# Designing a minibinder against a PilZ domain-containing protein

Near the end of the target chain, a leucine sits on a helix amid charged neighbours, a greasy spot surrounded by arginines and acidic side chains. The target is a PilZ domain-containing protein from Myxococcia, possibly just one domain of it, and the binder was a helical miniprotein of 65 residues. All the structures and binding effects described here were computed, and none was measured.

Target sequence: MPERRKTDPRAIRPEKTDRRCGDRRDSHRLPIEVEVAEGNGPFEKHQGDISIGGMFFEKPLSLPIGASVHLRFTLPGIERTLEVRGEVVEVTNVGGAFTAGTRVRFSDLDVRSELLIARYLDQNRQA

Starting binder: SLWEEFKEVLREEMEEHYPWAREEIKKGNIEEVARRFRYFYNAMRKRGYSYEDIERLQREVVEEQ

This is the structural model for those sequences.
């Protein structure tokens, strides 16, 4: 053996690169059931997915781009319901190769809700 | 304040999901903890906090009485 293992915490530290995987994390999505309400209407359940920046659900709403909706969902493994607002960014009505539905971005996400979503996505990443 | 909101959440995250993190910070293994908490760091960076601010927040949580 040419030499004993030299253990130096600073030598083992990876380079302090700022965001090696940031782009991949922004595109990460997981399936989720979400309740959606338009204005003062009732919440209705839909299947969809969630990312750090927003949600998609399998119901094409009759709303313009920029319209606000209420989103209510429970992250699997967390015992609390999150209620946040979304802004419509795309509505897809044609099936084809894509599922019809509505894509929203989170428009008023408080720190706690953002971190709960982020942790959920991180803990369920297939890396 | 936003600082106190992040601190409260970090305290809860460490206790509930990363109980090992307090000990690793005490041993000076801050980099490993930072890697596991990348989502938390990204949220603070998005709000304009520097890495030095984030490391200070971690230390404050570890050193609370």
């Amino acid at each position: 053996m040419p030499e004993r293992r030299k253990t130096d915490p600073r030598a083992i530290r990876p380079e302090k690169t700022d965001r090696r995987c940031g782009d991949r994390r922004d595109s990460h999505r997981l399936p989720i059931e979400v309740e959606v309400a338009e204005g003062n209407g009732p919440f209705e359940k839909h299947q969809g997915d969630i990312s750090i920046g927003g949600m998609f659900f399998e119901k094409p709403l009759s709303l313009p781009i920029g319209a606000s909706v209420h989103l209510r969902f429970t992250l699997p493994g967390i015992e609390r319901t999150l209620e946040v607002r979304g802004e419509v960014v795309e509505v897809t009505n044609v099936g084809g190769a894509f599922t019809a539905g509505t894509r929203v971005r989170f428009s008023d996400l408080d720190v706690r809700s953002e971190l709960l979503i982020a942790r959920y996505l991180d803990q369920n990443r297939q890396a | 304040s936003l600082w106190e909101e992040f601190k409260e959440v970090l305290r809860e995250e460490m206790e509930e999901h990363y109980p090992w993190a307090r000990e690793e910070i005490k041993k000076g293994n801050i980099e490993e903890v930072a890697r596991r908490f990348r989502y938390f760091y990204n949220a603070m960076r998005k709000r304009g906090y520097s890495y030095e601010d984030i490391e200070r927040l971690q230390r404050e949580v570890v050193e609370e009485q």

That leucine is the target's Leu115. In the starting model, Phe6 and Val9 from the binder's first helix met it, as did Phe40 and Ala43 from the third. Around it, binder glutamates paired with the target's Arg112 and Arg119, while the binder's Lys46 and Arg47 paired with the target's Glu114.

Each mutant was compared with the parent sequence, meaning the best design up to that point. All substitutions were in the binder.

## 1. Ala43→Asn + Tyr51→Phe

Ala43→Asn + Tyr51→Phe was predicted to impair binding. Ala43 had rested against the target's Leu115, whereas Tyr51, on the fourth helix, had no consistent contact. The mutant could not be placed reliably on the target. A larger, polar asparagine may have suited the leucine poorly, though the substitutions were not tested separately. Both were dropped.

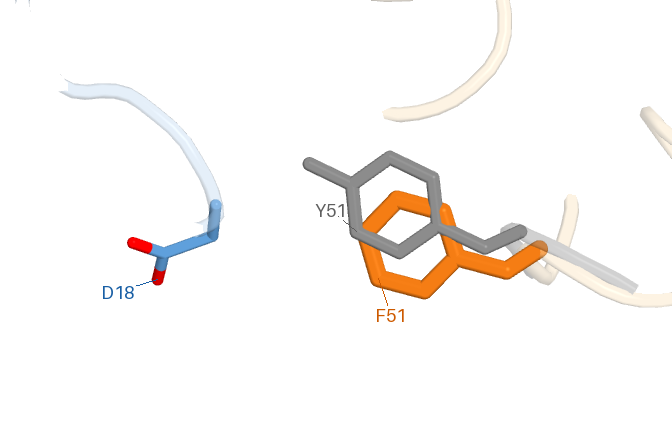
Tyr51→Phe on the parent's pose near target Asp18, with the old side chain gray, the new one orange and target residues blue. Only one of the repeated predictions is pictured each time, with dashes for its possible hydrogen bonds; the text goes by what most predictions agree on, which may be fewer bonds.

## 2. Arg38→Ala + Tyr51→Leu

With Arg38→Ala + Tyr51→Leu, predicted binding stayed about the same. Arg38, on the third helix, had been close to the target's Arg25, another positive charge. Alanine removed that pairing and the binder shifted, but neither new residue held a contact with the target. Any relief from repulsion brought no net gain, and the parent sequence was kept.

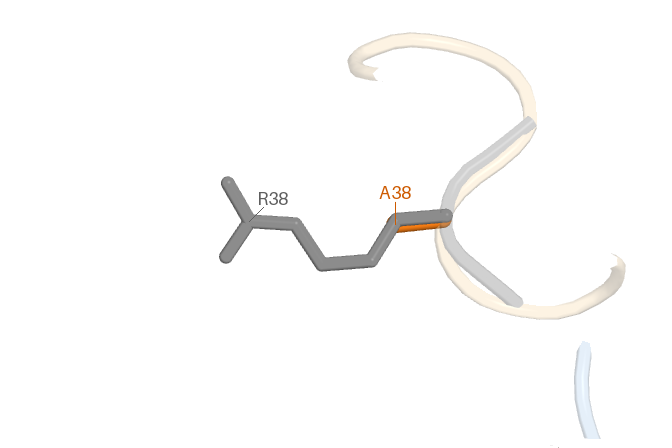
Arg38→Ala, with the old binder laid onto the new pose and no target residue near enough to draw.

## 3. Glu5→Arg + Arg38→Lys

The combination Glu5→Arg + Arg38→Lys impaired predicted binding. Glu5, on the first helix, had only grazed the target's Val111, and no dependable pose emerged for the mutant. Lysine preserved the charge at position 38, while arginine reversed it at position 5, possibly an unwelcome change for a helix facing target arginines. Neither was retained.

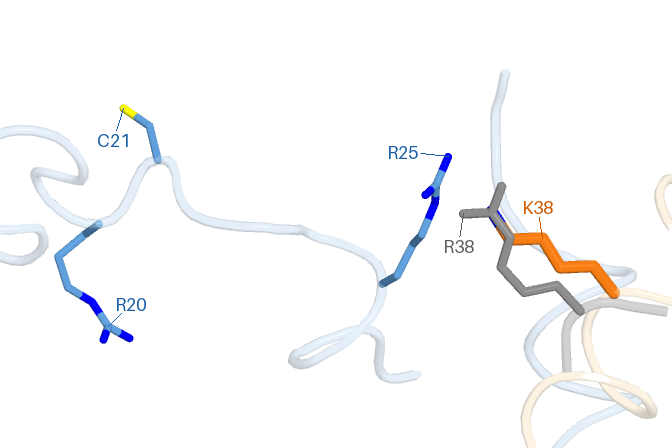
Arg38→Lys beside target Arg20, Cys21 and Arg25.

## 4. Glu16→Asp + Tyr39→Trp + Tyr51→Arg

Glu16→Asp + Tyr39→Trp + Tyr51→Arg was predicted to improve binding. Tyr39 had lain against the target's Ala118, Arg119 and Asp122, and the broader tryptophan ring kept those contacts while also reaching Leu115. The pose moved, bringing binder Glu5 against Val111. Positions 16 and 51 had no lasting contact before or after, so tryptophan was the likeliest contributor, though it was not isolated. This mutant became the parent sequence.

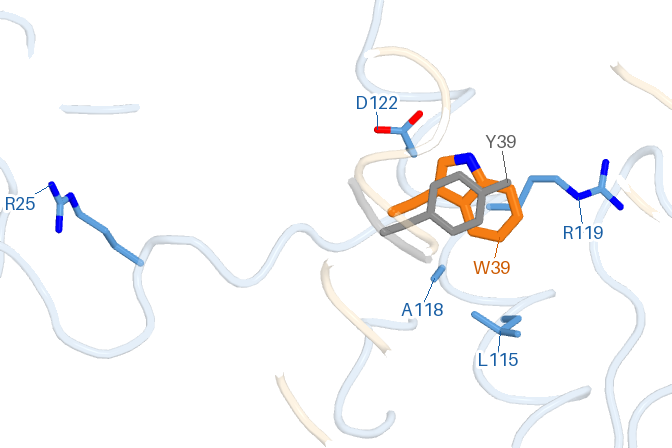
Tyr39→Trp with target Arg25, Leu115, Ala118, Arg119 and Asp122.

## 5. Glu5→Ile + His17→Phe

Glu5→Ile + His17→Phe made little difference to predicted binding. Isoleucine touched the target's Val111, as glutamate had, and a shift in pose brought binder Leu2 and Arg47 against that valine too. Meanwhile, Phe17 only brushed the target's Arg119, where histidine had been packed against it. Gains at one end of the first helix may have offset a loss at the other. The parent sequence stood.

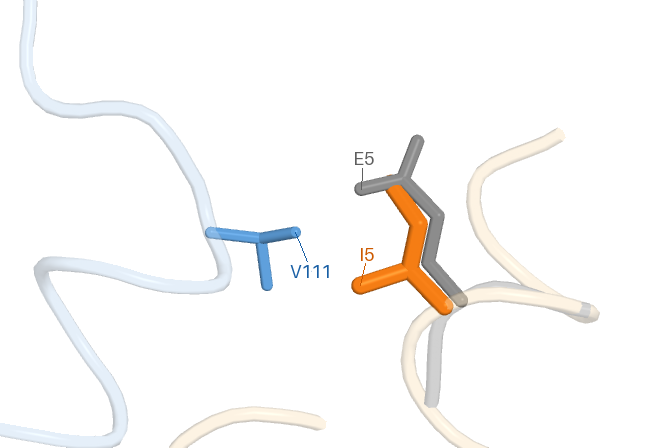
Glu5→Ile beside target Val111, with the old binder laid onto the new pose.

## 6. Glu12→Arg + Phe40→Tyr

A large loss of binding was predicted for Glu12→Arg + Phe40→Tyr. Glu12 had formed a salt bridge with the target's Arg112, and Phe40 had pressed against Leu115. The mutant had no convincing pose. Arginine would face a like charge, and tyrosine would bring a hydroxyl to a nonpolar contact, so either could have been responsible. The pair was discarded.

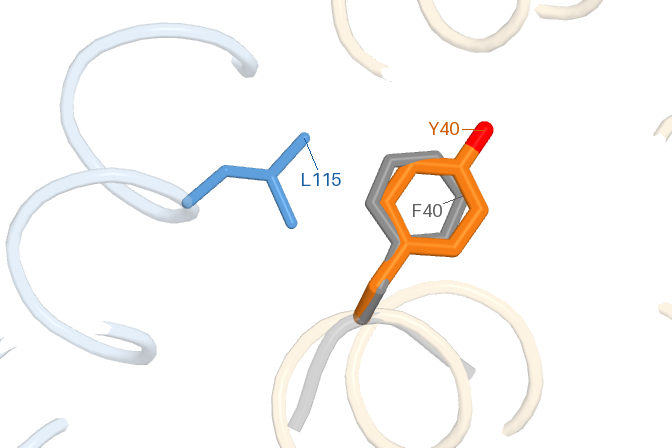
Phe40→Tyr beside target Leu115, laid onto the parent's pose.

## 7. Leu2→Val + Phe40→Ser + Arg47→His

Leu2→Val + Phe40→Ser + Arg47→His was predicted to impair binding severely. Leu2 had been marginal at the target's Val111, but Phe40 had covered Leu115 and Arg47 had made a salt bridge with Glu114. The model could not settle on a placement. Small, polar serine probably left the leucine poorly covered, and histidine, shorter and usually neutral, is a weak substitute in a salt bridge. None was carried forward.

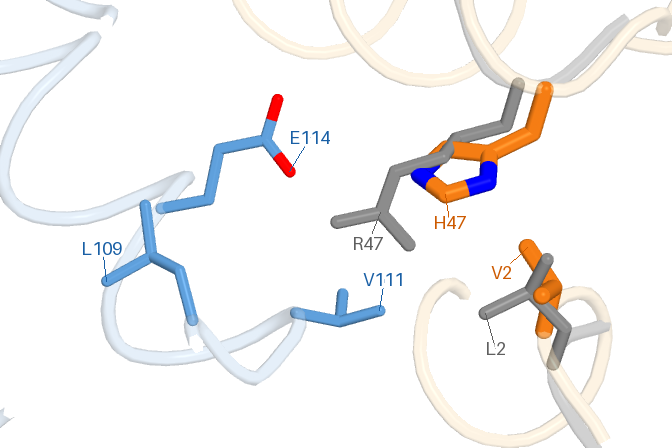
Arg47→His and Leu2→Val on the parent's pose, with target Leu109, Val111 and Glu114.

## 8. Phe40→Asn + Lys46→Met

Predicted binding fell sharply with Phe40→Asn + Lys46→Met. The mutant exchanged the ring on the target's Leu115 for a polar amide and removed the charge that had paired Lys46 with the target's Glu114. Its position on the target was uncertain, so the loss of these interactions is only a plausible explanation. The parent sequence remained.

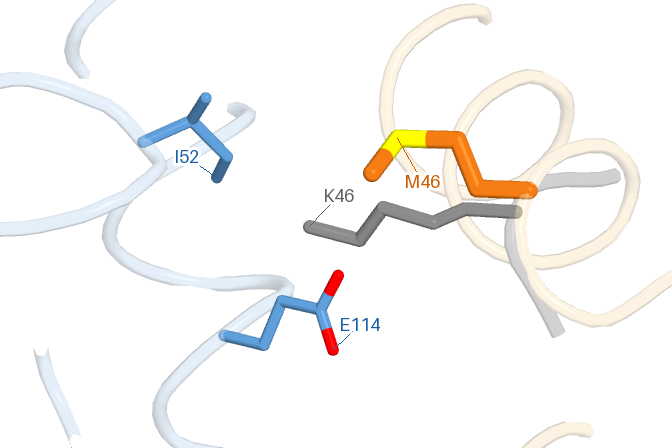
Lys46→Met on the parent's pose, near target Ile52 and Glu114.

## 9. Glu8→Asp + Ile54→Leu

Binding was predicted to improve with Glu8→Asp + Ile54→Leu. Glu8, on the first helix, had made a salt bridge with the target's Arg112, which the shorter aspartate hardly reached. Position 54, on the fourth helix, had no regular contact with either side chain. The contacts did not explain the gain, but they suggested that this salt bridge was dispensable. Both substitutions entered the parent sequence.

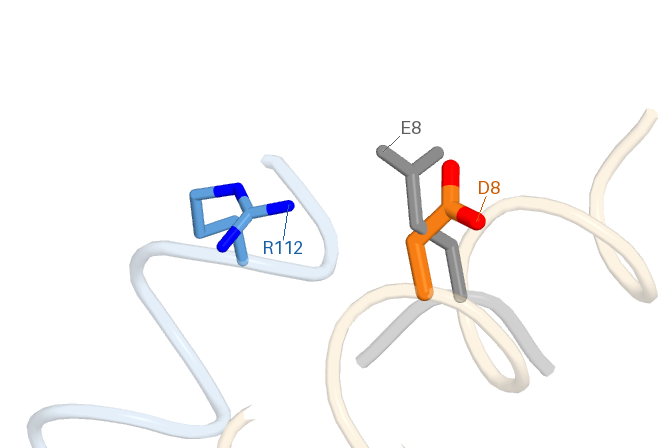
Glu8→Asp beside target Arg112.

## 10. Arg38→Gln + Tyr49→Phe

Arg38→Gln + Tyr49→Phe improved predicted binding. Neither position 38 nor position 49, in the loop after the third helix, held a contact before or after. Removing a positive charge near the target's Arg25 might have helped, but Arg38 was no longer consistently close to it, and the earlier alanine mutant had shown no gain. The cause remained unclear, and both substitutions were kept.

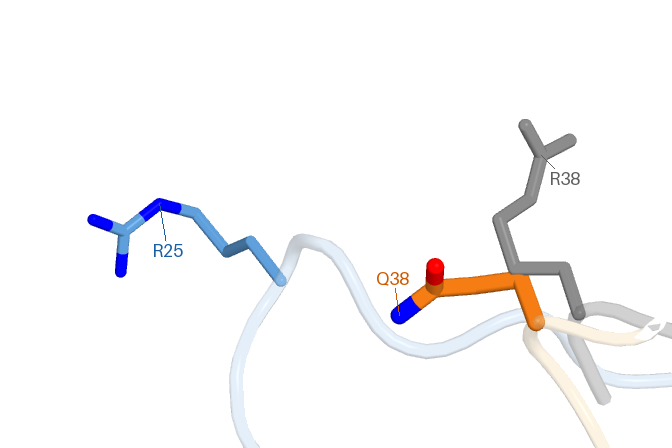
Arg38→Gln near target Arg25.

## 11. Glu13→Asp + His17→Leu

Glu13→Asp + His17→Leu was predicted to impair binding. Both positions faced the target's Arg119 from the first helix. Aspartate kept the salt bridge but lost glutamate's packing, while leucine kept the packing but lost the hydrogen bond that His17 made in this parent sequence. The looser hold on the arginine probably mattered, and the mutant was set aside.

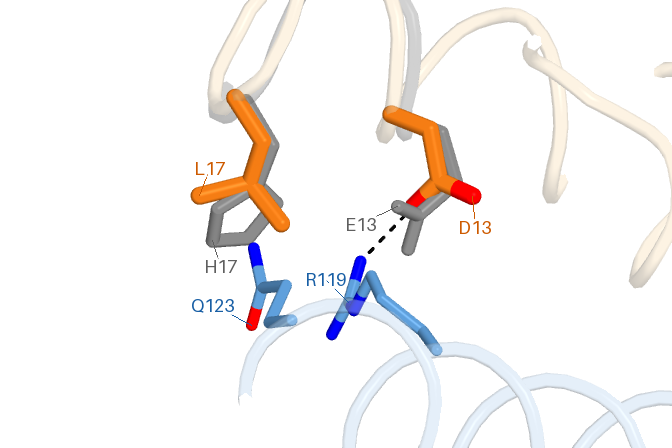
His17→Leu and Glu13→Asp with target Arg119 and Gln123.

## 12. Lys26→Arg + Arg36→Ala + Gln58→Phe

For Lys26→Arg + Arg36→Ala + Gln58→Phe, the prediction was much weaker binding. None of the original residues had a persistent target contact. In the shifted pose, Ala36 met the target's Pro9 and Arg10, and binder His17 and Trp20 also touched that early stretch of the target chain. His17 lost its hold on Arg119, and binder Ala43 left Glu114. The new contacts apparently made a poor trade for those on the target helix, so the parent sequence was unchanged.

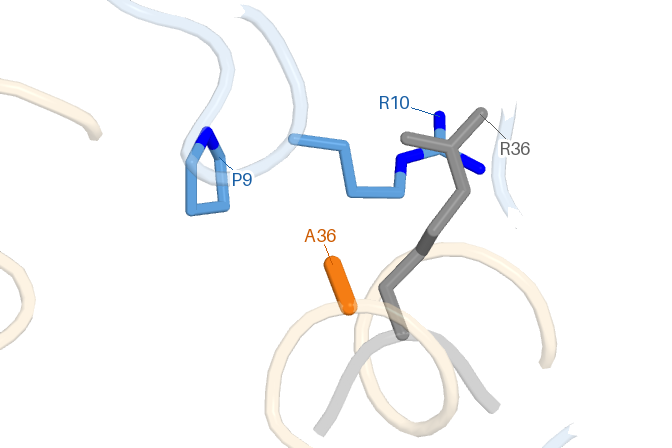
Arg36→Ala with target Pro9 and Arg10, the old binder laid onto the new pose.

## 13. Glu13→Phe + Glu31→Lys

Glu13→Phe + Glu31→Lys was predicted to improve binding. Phenylalanine gave up the salt bridge to the target's Arg119 but still lay against it, and also reached Leu115 and Leu116. Binder Trp39 lost touch with Leu115 and gained a hydrogen bond to Asp122, while Lys46 packed against Glu114. Position 31, on the third helix, had no stable contact either way, so the ring's wider nonpolar coverage was the likelier explanation. This mutant took over as the parent sequence.

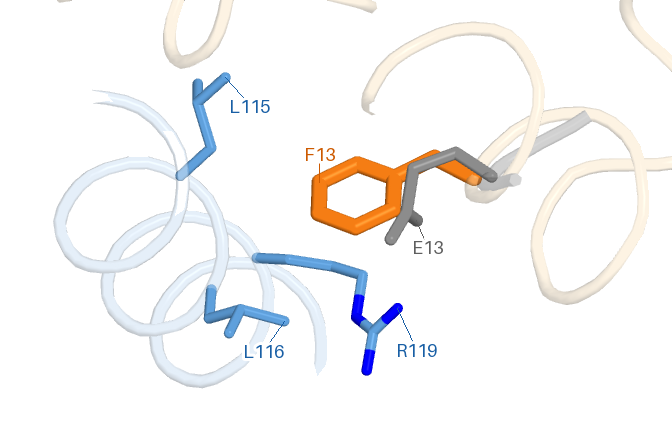
Glu13→Phe with target Leu115, Leu116 and Arg119.

## 14. Glu5→Tyr + His17→Tyr

Glu5→Tyr + His17→Tyr greatly impaired predicted binding. Tyr5 extended its contact from the target's Val111 to Arg112, and binder Trp39 regained Leu115. However, Tyr17 lay against Arg119 without histidine's hydrogen bond. Binder Arg47 also lost its hydrogen bond to the backbone of Leu109, and Lys46 its packing on Glu114. The added bulk may have disturbed these polar contacts. Neither tyrosine was adopted.

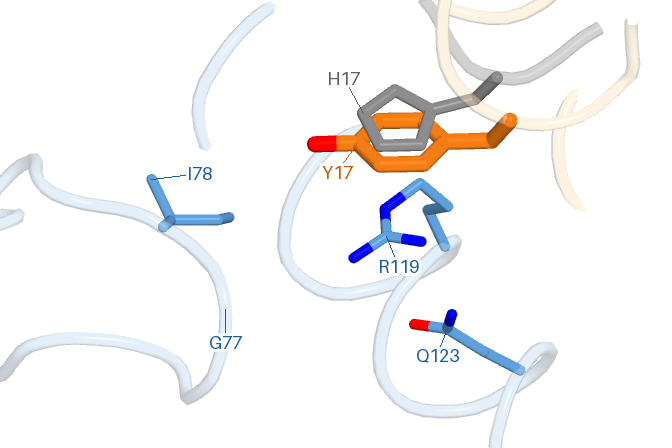
His17→Tyr with target Gly77, Ile78, Arg119 and Gln123.

## 15. Phe6→Tyr + Phe40→Ile

Weaker binding was predicted for Phe6→Tyr + Phe40→Ile. Tyr6 kept phenylalanine's contacts with the target's Val111 and Leu115 and added a hydrogen bond to Glu114, but Ile40 scarcely reached Leu115. As the pose moved, binder Lys46 found the target's Asp26 and Ile52. At the same time, Ala43 lost Leu115, Phe13 lost Arg119, and Trp39 lost its hydrogen bond to Asp122. The new interactions seemingly could not repay the loosened central packing, and the parent sequence was retained.

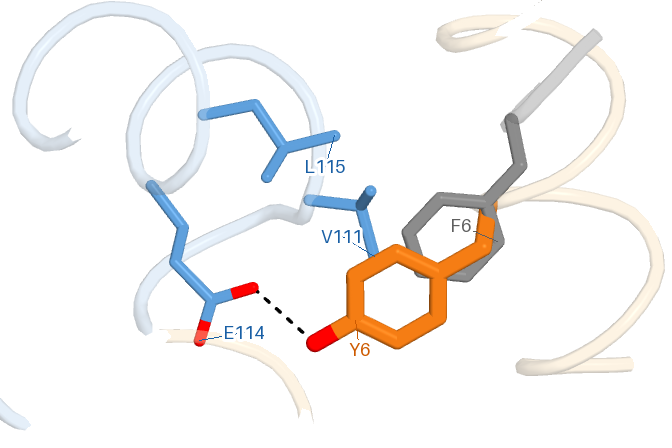
Phe6→Tyr with target Val111, Glu114 and Leu115.

## 16. Tyr18→His + Arg47→Leu

Tyr18→His + Arg47→Leu was predicted to impair binding heavily. Tyr18, in the loop after the first helix, had leaned on the target's Arg119. Arg47 had combined packing on Val111, a salt bridge to Glu114 and a hydrogen bond to the Leu109 backbone. The mutant yielded no trustworthy pose. Leucine can make neither polar interaction, and histidine's smaller ring may have added to the loss. Both were rejected.

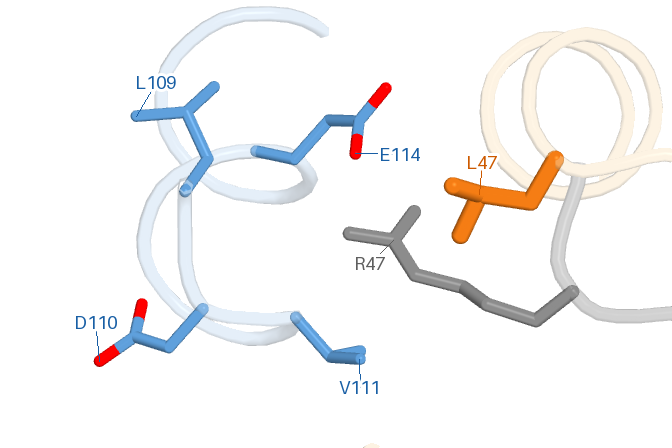
Arg47→Leu on the parent's pose, with target Leu109, Asp110, Val111 and Glu114.

## What this target wants from a binder

The best design was mutant 13, which carried Glu8→Asp + Glu13→Phe + Glu16→Asp + Glu31→Lys + Arg38→Gln + Tyr39→Trp + Tyr49→Phe + Tyr51→Arg + Ile54→Leu. It was predicted to bind far better than the starting design, with a confidently modelled interface.

Final binder: SLWEEFKDVLREFMEDHYPWAREEIKKGNIKEVARRFQWFYNAMRKRGFSREDLERLQREVVEEQ

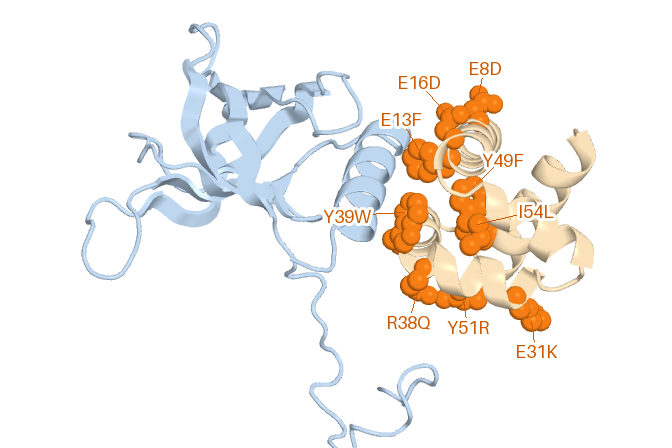
The final complex, with the target pale blue, the binder pale orange and side chains that differ from the start shown as orange spheres.

Because substitutions always came in groups, the lessons for single positions are inferences. The predictions favored nonpolar cover over the target's Leu115, supplied by binder Phe6, Val9, Phe13, Phe40 and the small Ala43. Large rings suited positions 13 and 39, with phenylalanine spanning Leu115, Leu116 and Arg119, and tryptophan lying along Ala118, Arg119 and Asp122. Every mutant that replaced Phe40 fared worse, even with tyrosine or isoleucine.

Around that centre, the predictions favored matched polar partners: an acidic residue at binder position 12 for Arg112, lysine at 46 and arginine at 47 for Glu114, and His17 hydrogen bonding to Arg119 with Tyr18 packed alongside. The salt bridges from positions 8 and 13 appeared expendable. The changes to avoid, as modelled, were small or polar replacements for Phe40, a polar group in place of Ala43, loss of the charges at 12, 46 or 47, and new contacts that came at the expense of the grip on the target helix.